The target is fumarase D from Salmonella typhi.

Target sequence: MTKPTKDDELYREMCRVVGKVVLEMRDLGQEPKYIVIAGVLRTALANQRIQRSALEKQAMETVINALARS

Starting antibody Fv, numbered sequentially along each chain: VH: QVQLVQSGAEVKKPGASVKVSCKASGYNFTDYPLNWMRQAPGQGLEWMGWILPSEGRKTYADKFQGRVTFTLDTSISTAYMELSRLRSDDTAVYYCARESHTFIRGLADYWGQGTLVTVSS VL: DVVMTQSPLSLPVTLGQPASISCRSSQSLLPSGFLARLHWYLQKPGQSPQLLIYLASNRASGVPDRFSGSGSGTDFTLKISRVEAEDVGVYYCMQFGFKTDTFGQGTKLEIK

The two are predicted to dock like this:
């Protein structure tokens, strides 16, 4: 269940993450299809060399789940 | 326009430390990760780790953990790599390189000119 | 660590002829739904490495179209359709997306 008004901080972080991925994909000439965005985020989460804040990690996971349900 | 200019060659004795600088220009320094690599004479490239200037987050390759330190001076768009307890097999050219995309990472698109560090006994 | 194995390590080529360099990884580099996590770099004599091909098949800015990359999973190939004198140098494949980035051993391309 999505609750945008309950956690505006998380929603803003989700928007930042999606926006950055889409712009990075555009720079690579890749169409920002839902499955590709989710794949990029899964790969980034799996990279153990990068420490991410709990908020960023949660935002990434939430976006992946939302795009997989489409 | 994007440029990474490194400090000059160094000659060090075993057991000493070396600090290599990497000055960035032509882009917003804090927006892009910076990688460090090295290349021993006649050998291939070896990744040492990276740092994200906006957050100060960094990762060191296991081989260098405990001997390498990445630092920054964002006021002059400069990154530093310090390697301690030098050995003769640390003789190499050391490179910094900018990484273009944080989510699609590993794309080092601009490299510094290299800094030769010679460790002689 | 993911091991990257290049072949050949030495590649003498006649001017104007094609060249092909192989790179094999010890683990799959192909994430679901995205480009393979592999780049190619060229280090010309006396120069820093420069990005040549990114994400297995995309030419970097300013790279001539005689360079192409292909492959998937664990096997990758860099091709030069017609070798020119300026192509001399050492070619490296590099993987990313695991804890460490790792390079292949390098392939030295020379004009014979």
């Amino acid at each position: 269940m999505t609750k945008p008004t309950k956690d505006d901080e998380l929603y803003r972080e989700m928007c930042r993450v999606v926006g950055k991925v889409v712009l990075e994909m555009r720079d690579l000439g890749q169409e920002p299809k839902y499955i590709v965005i989710a794949g990029v985020l899964r790969t980034a989460l799996a990279n153990q060399r990068i420490q991410r804040s709990a908020l960023e990690k949660q935002a990434m996971e939430t976006v992946i789940n939302a795009l997989a349900r489409s | 326009q994007v440029q990474l200019v490194q400090s000059g060659a160094e000659v060090k004795k075993p057991g000493a430390s070396v600090k290599v600088s990497c000055k960035a220009s032509g882009y917003n320094f804090t927006d892009y990760p910076l990688n460090w690599m090295r290349q021993a004479p006649g050998q291939g490239l070896e990744w040492m780790g990276w740092i994200l200037p906006s957050e100060g987050r960094k990762t060191y390759a296991d081989k260098f953990q405990g001997r390498v330190t990445f630092t920054l001076d964002t006021s002059i768009s400069t990154a530093y790599m310090e390697l301690s307890r030098l050995r003769s097999d640390d003789t190499a050219v050391y490179y910094c390189a900018r990484e273009s995309h944080t989510f699609i990472r590993g794309l080092a698109d601009y490299w510094g000119q290299g800094t030769l560090v010679t460790v002689s006994s | 660590d993911v091991v990257m194995t290049q072949s050949p390590l030495s590649l003498p080529v006649t001017l104007g002829q094609p060249a092909s360099i192989s790179c094999r990884s010890s683990q799959s580099l192909l994430p679901s739904g995205f480009l393979a996590r592999l780049h190619w770099y060229l280090q010309k004599p006396g120069q820093s490495p420069q990005l040549l091909i990114y994400l297995a098949s995309n030419r970097a800015s300013g790279v001539p179209d005689r360079f192409s990359g292909s492959g998937s999973g664990t096997d990758f190939t860099l091709k030069i359709s017609r070798v020119e004198a300026e192509d001399v140098g050492v070619y490296y494949c590099m993987q990313f997306g695991f804890k460490t980035d790792t390079f292949g051993q390098g392939t030295k391309l020379e004009i014979k």

Every structure and binding effect described here is computed, not measured.

What happens when heavy-chain Phe103 to Tyr adds a hydroxyl to CDR-H3?

Prediction: Predicted affinity holds level, and the starting design remains the reference. Both rings lie against target Val17, Lys20, Val21, Glu24, Leu41 and Met60. Tyrosine gains a hydrogen bond to target Glu56 but loses the backbone bond to Glu24, while heavy-chain Glu99 loses its salt bridge to target Arg49. These changes may cancel.

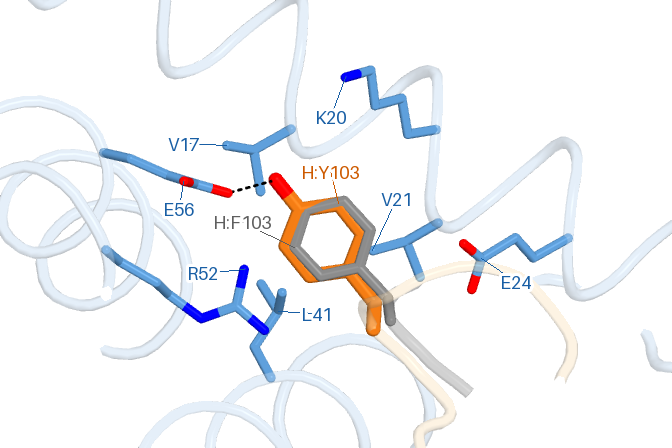
Heavy-chain Phe103 to Tyr, old side chain gray and new orange, with target residues including Glu24 and Glu56 in blue. Dashes in these pictures mark polar contacts in a single prediction; the text goes by what most predictions agree on, which may be fewer bonds.

How does light-chain Leu35 to Tyr fare in CDR-L1?

Prediction: Predicted affinity falls sharply. Leucine only grazes target Gln30, and with tyrosine the antibody cannot be placed reliably. The ring may be too bulky, but the contacts do not explain the loss.

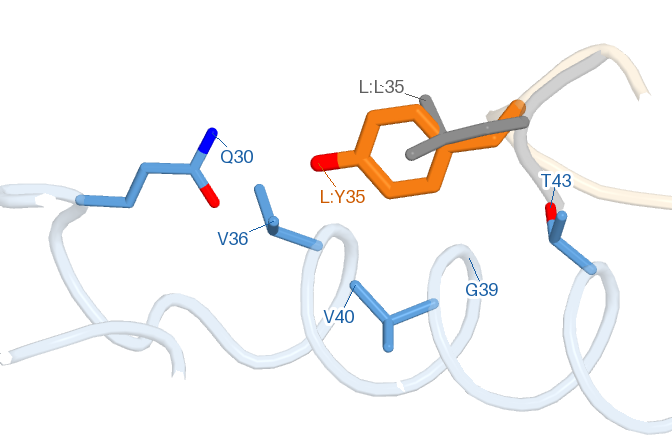
Light-chain Leu35 to Tyr, with target Gln30, Val36 and Gly39.

What if heavy-chain Leu52 to Asn and Glu55 to Asp accompany Phe103 to Tyr?

Prediction: Expected affinity is about the same, so none is kept. The two CDR-H2 positions, previously without steady contacts, now brush target Ile50 and Gln51. Tyrosine hydrogen-bonds to target Arg16 and Glu56, yet the extra bonds bring no net gain.

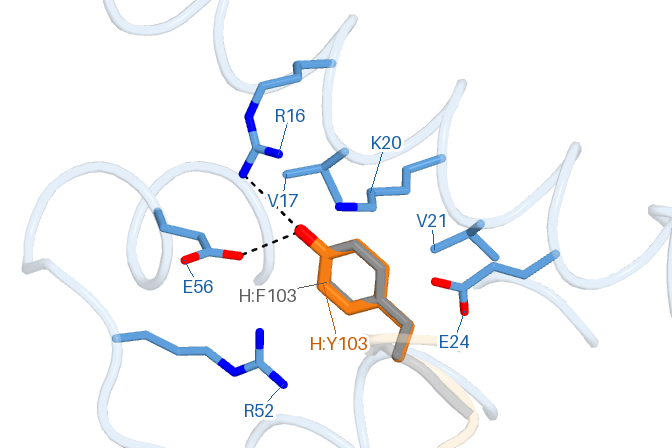
Heavy-chain Phe103 to Tyr, with target Arg16, Glu24 and Glu56.

What does heavy-chain His101 to Arg do in CDR-H3?

Prediction: Modelled affinity falls. Histidine rests against target Glu24 and Asp27, acids that might seem to invite a positive charge. Arginine nevertheless yields no dependable pose, so charge matching alone appears insufficient.

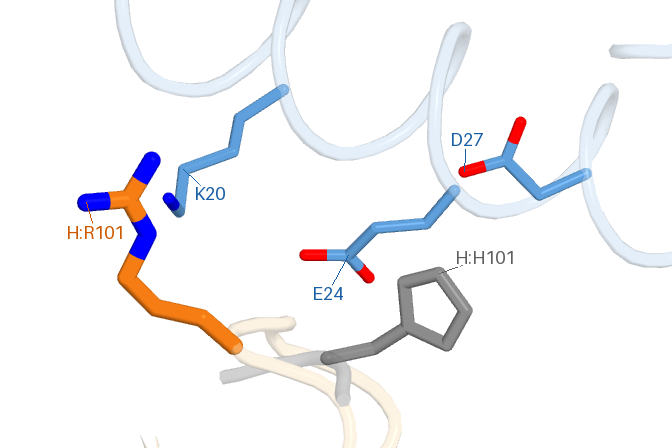
Heavy-chain His101 to Arg, with target Lys20, Glu24 and Asp27.

What follows from light-chain Pro31 to His, Tyr54 to Gln and Lys99 to Trp?

Prediction: Predicted affinity falls. The original residues meet target Thr43, Leu28 and, faintly, Arg49, respectively. The variant's placement is uncertain; lost packing from proline or tyrosine is plausible, but this round cannot separate the three.

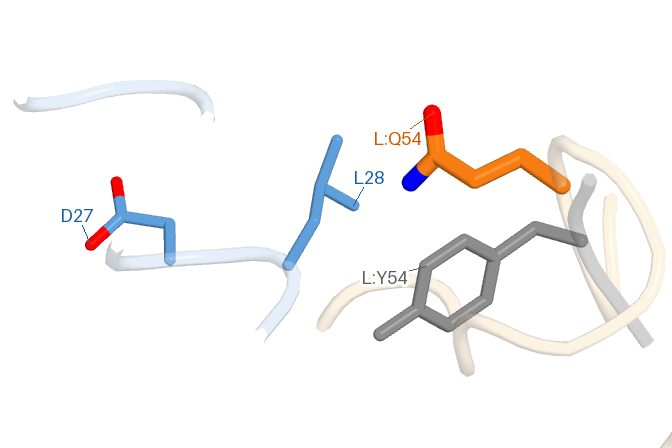
Light-chain Tyr54 to Gln, with target Asp27 and Leu28.

And heavy-chain Glu99 to Tyr, with light-chain Leu55 to Phe and Lys99 to Glu?

Prediction: Computed affinity falls, and no trustworthy pose emerges. Heavy-chain Glu99 forms a salt bridge with target Arg49 that tyrosine cannot reproduce. The two light-chain residues have little or no target contact in the reference, although replacing them may also matter.

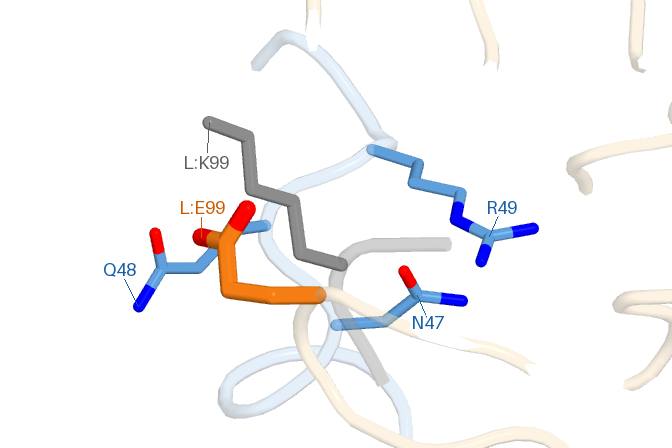
Light-chain Lys99 to Glu, with target Asn47, Gln48 and Arg49.

What does light-chain Lys99 to Trp do alone?

Prediction: Predicted affinity hardly moves, and lysine stays. In CDR-L3, tryptophan turns a glancing contact with target Arg49 into packing and a backbone hydrogen bond, while the heavy-chain Glu99 salt bridge disappears. The fifth round's loss therefore probably involves its other replacements.

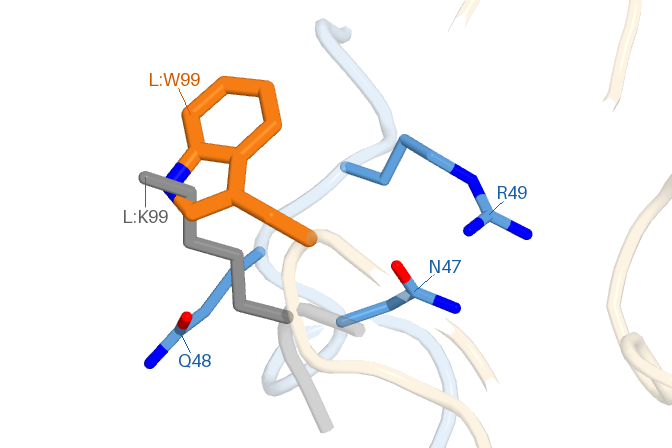
Light-chain Lys99 to Trp, with target Asn47, Gln48 and Arg49.

Where do heavy-chain Arg105 to Leu and light-chain Arg37 to His and Asp101 to Tyr take us?

Prediction: Predicted affinity rises, and this becomes the reference. Heavy-chain Arg105, in CDR-H3, holds a positive charge near target Arg49 and Arg52; neutral leucine lies against target Asn47, plausibly relieving repulsion. Light-chain His37 keeps the contact with target Thr43 and adds a hydrogen bond. Light-chain Tyr101 exchanges a salt bridge to target Arg49 for packing and a hydrogen bond. No single replacement can claim the gain.

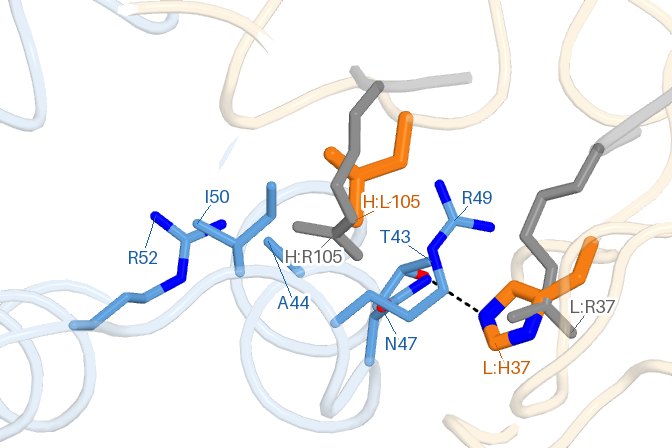
Heavy-chain Arg105 to Leu and light-chain Arg37 to His, with target Thr43, Asn47, Arg49 and Arg52.

What about heavy-chain Trp50 to Gln, His101 to Tyr and Phe103 to Lys?

Prediction: Expected affinity falls steeply, leaving no reliable pose. In the reference, tryptophan contacts target Arg49 and Ile50, histidine meets Glu24 and Leu28, and phenylalanine covers the largely nonpolar patch around Val21. Burying a charged lysine there could be costly, though it is not tested alone.

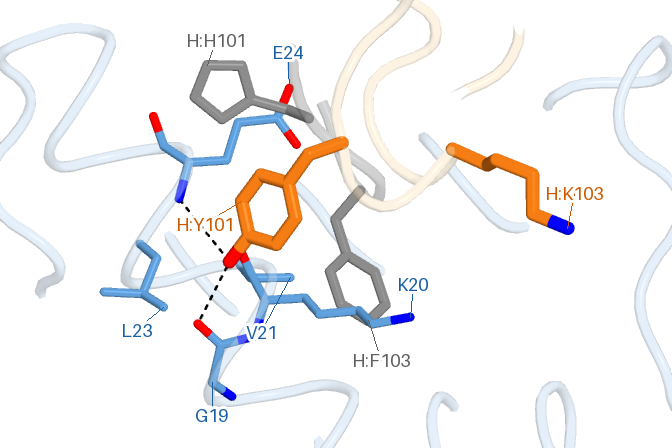
Heavy-chain Phe103 to Lys and His101 to Tyr, with target Lys20, Val21 and Glu24.

How does heavy-chain His101 to Lys fare alongside light-chain Ser61 to Tyr and Phe96 to Thr?

Prediction: Modelled affinity is essentially unchanged, and the reference stands. Lysine preserves the contacts with target Glu24 and Leu28 and adds a salt bridge to Asp27. Light-chain position 61 still has no steady contact, and position 96 remains marginal. Positive charge thus seems tolerable where arginine earlier fares poorly.

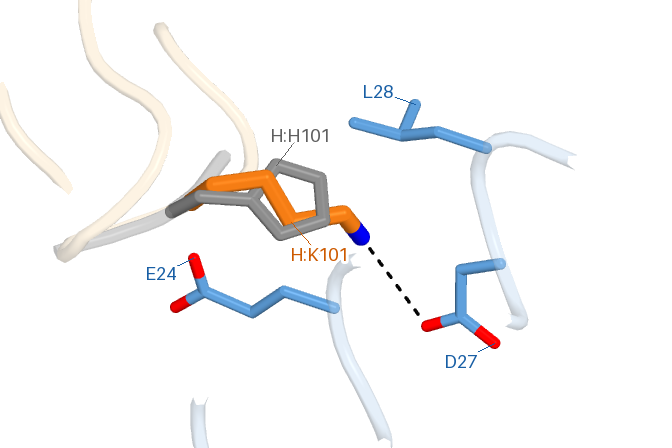
Heavy-chain His101 to Lys, with target Glu24, Asp27 and Leu28.

What comes of three aromatic replacements: heavy-chain Thr102 to Trp and Leu105 to Tyr, plus light-chain Arg59 to Tyr?

Prediction: Predicted affinity falls. Tryptophan reaches target Lys20, Ile50 and Glu56 but gives up threonine's side-chain hydrogen bond to Glu24. Heavy-chain Tyr105 bonds to target Asn47 and spreads onto Arg49 and Ile50, while heavy-chain Glu99 loses its salt bridge. Light-chain position 59 stays out of contact. The added packing may not repay the lost polar interactions.

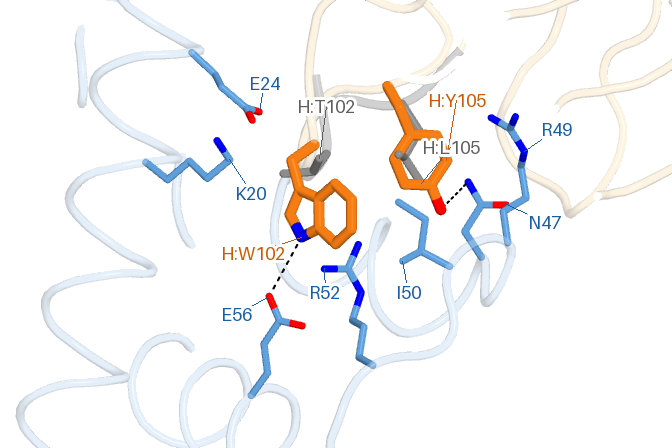
Heavy-chain Thr102 to Trp and Leu105 to Tyr, with target Glu24, Asn47, Arg49 and Glu56.

What should we expect from heavy-chain Tyr32 to Asp and Glu99 to Trp, with light-chain Asn58 to Gln?

Prediction: Computed affinity falls a long way, and the binding geometry is unresolved. In the reference, the tyrosine has no steady contact and the asparagine only skims target Gln30. Suspicion rests on putting a bulky ring where the acid pairs with target Arg49, but that replacement is not isolated.

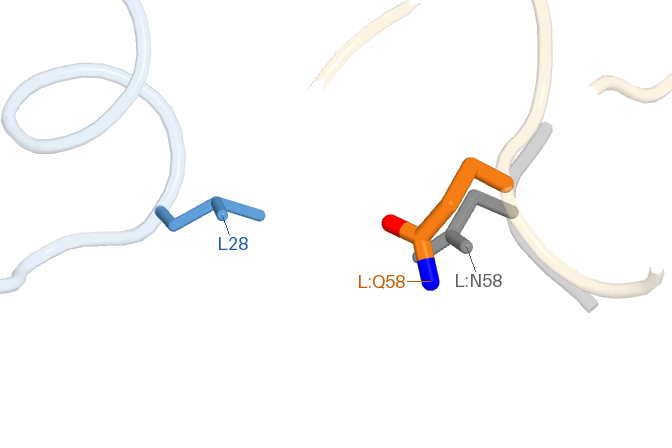
Light-chain Asn58 to Gln, with target Leu28.

What if heavy-chain Leu52 to Asn and Glu55 to Asp return, now with light-chain Tyr101 to Asp?

Prediction: Predicted affinity rises, and all three enter the reference. Asparagine hydrogen-bonds to the backbone of target Arg49, where leucine offers no steady contact, and light-chain Asp101 restores its salt bridge to that arginine. Heavy-chain position 55 still only brushes target Gln51. Holding the arginine by both backbone and charge may explain the joint gain.

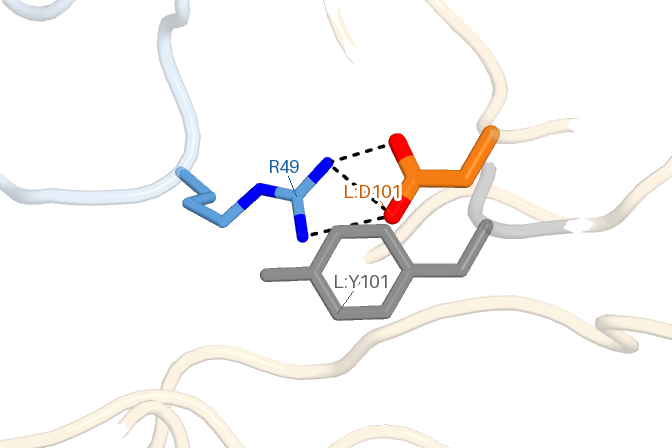
Light-chain Tyr101 to Asp, with target Arg49.

How does CDR-H3 respond to heavy-chain Ile104 to Ser?

Prediction: Modelled affinity falls sharply. Isoleucine nestles among target Glu24, Met25, Leu28 and Val40, with a backbone hydrogen bond to Glu24. With serine the pose shifts, and the residue meets target Asn47 and Ile50 instead. A small polar side chain apparently cannot replace this hydrophobic anchor.

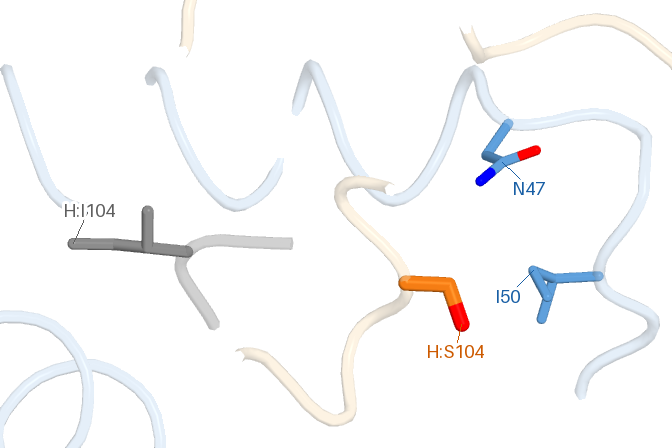
Heavy-chain Ile104 to Ser, with target Asn47 and Ile50.

What is the effect of heavy-chain Asn35 to Thr, Trp50 to Met and Phe103 to Met?

Prediction: Expected affinity stays about level, so the reference is retained. The pose shifts, and threonine lacks asparagine's hydrogen bond to target Arg49. Heavy-chain Met50 still contacts that arginine and adds target Ile50, while heavy-chain Met103 keeps target Val17, Lys20, Val21 and Glu24 but loses Leu41, Arg52 and Met60. Methionine seems a workable nonpolar substitute for both rings in this combination.

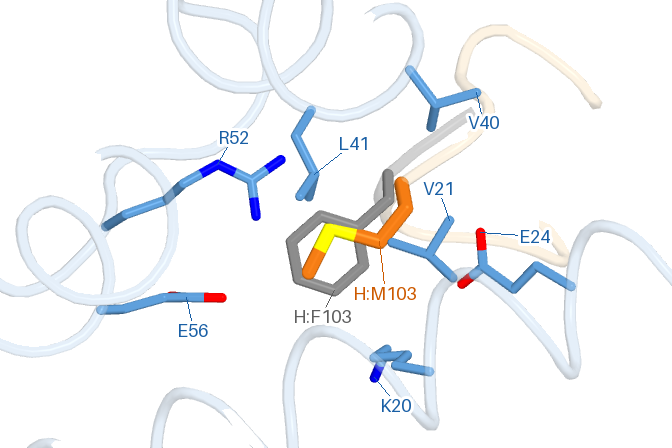
Heavy-chain Phe103 to Met, with target Lys20, Val21, Glu24 and Leu41.

And the polar set of heavy-chain Pro33 to Gln, Asn35 to Gln and Leu105 to Ser?

Prediction: Predicted affinity falls. In CDR-H1, proline's packing against target Ile50 and asparagine's bond to Arg49 dwindle to faint contacts. Serine hydrogen-bonds to target Asn47 but loses leucine's contact with Ala44. Poorer nonpolar packing may contribute, though the blame cannot be divided.

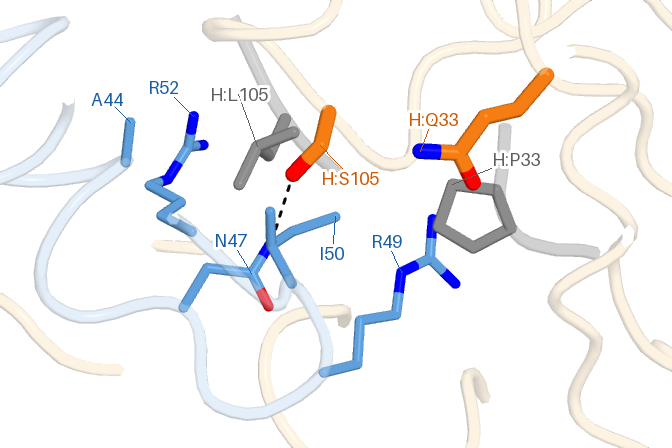
Heavy-chain Leu105 to Ser and Pro33 to Gln, with target Ala44, Asn47 and Ile50.

What does a larger CDR-L1 ring, light-chain Phe34 to Trp, do?

Prediction: Computed affinity shows little change, and phenylalanine stays. Both rings lie against target Ile35, Gly39 and Arg42, and tryptophan also reaches Ala38. Hydrogen bonds rearrange around target Arg49, perhaps offsetting the extra contact.

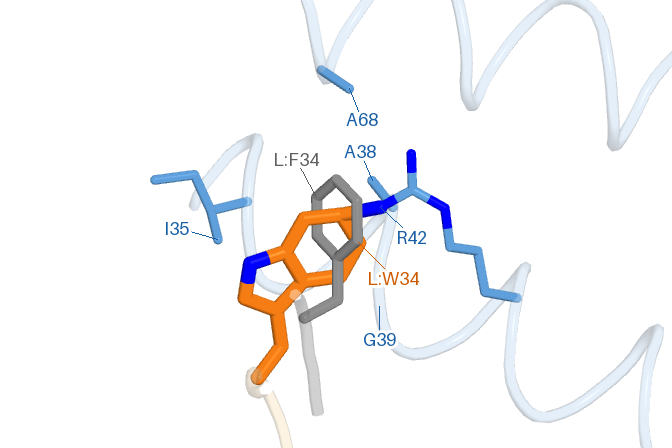
Light-chain Phe34 to Trp, with target Ile35, Ala38, Gly39 and Arg42.

What happens with heavy-chain Pro33 to Val in CDR-H1?

Prediction: Predicted affinity rises, and valine is kept. Proline contacts target Ile50, whereas valine leans on Arg49, and heavy-chain Leu105 makes the same switch. A closer nonpolar wall around that long arginine side chain is a likely reason.

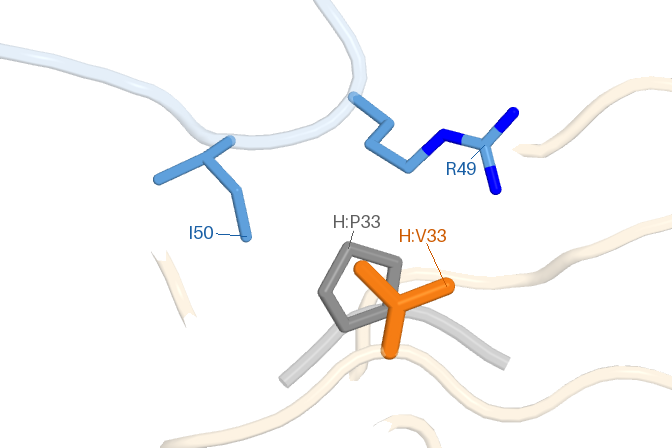
Heavy-chain Pro33 to Val, with target Arg49 and Ile50.

This is the best design overall, carrying heavy-chain Pro33 to Val, Leu52 to Asn, Glu55 to Asp and Arg105 to Leu, plus light-chain Arg37 to His. Its predicted affinity is far above the starting design's, and its modelled interface is moderately confident.

Final sequence: VH: QVQLVQSGAEVKKPGASVKVSCKASGYNFTDYVLNWMRQAPGQGLEWMGWINPSDGRKTYADKFQGRVTFTLDTSISTAYMELSRLRSDDTAVYYCARESHTFILGLADYWGQGTLVTVSS VL: DVVMTQSPLSLPVTLGQPASISCRSSQSLLPSGFLAHLHWYLQKPGQSPQLLIYLASNRASGVPDRFSGSGSGTDFTLKISRVEAEDVGVYYCMQFGFKTDTFGQGTKLEIK

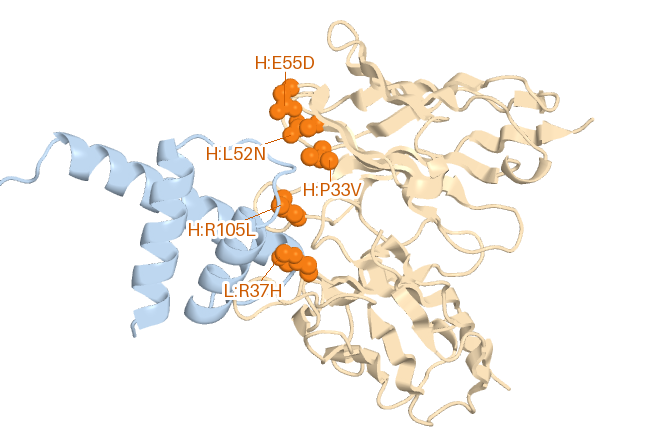
The final complex, with the target pale blue, the antibody pale orange and side chains that differ from the start as orange spheres.

So what does this target want from a binder? The predictions favor two main holds. On the target's helical surface, heavy-chain Ile104 and Phe103 supply hydrophobic bulk, with tyrosine or, in combination, methionine tolerated at 103, while heavy-chain Thr102 hydrogen-bonds to target Glu24. Around target Arg49, they favor acids at heavy-chain 99 and light-chain 101, a hydrogen-bonding side chain at heavy-chain 52, and nonpolar packing at heavy-chain 33, 50 and 105. Light-chain Phe34 and His37 extend the interface to target Arg42 and Thr43.

The single replacements argue against heavy-chain Ser104, heavy-chain Arg101 and light-chain Tyr35. The combined rounds suggest, less firmly, avoiding aromatic residues at heavy-chain 99 and 102 and positive charge at heavy-chain 103 and 105. Extra contacts alone do not guarantee higher predicted affinity.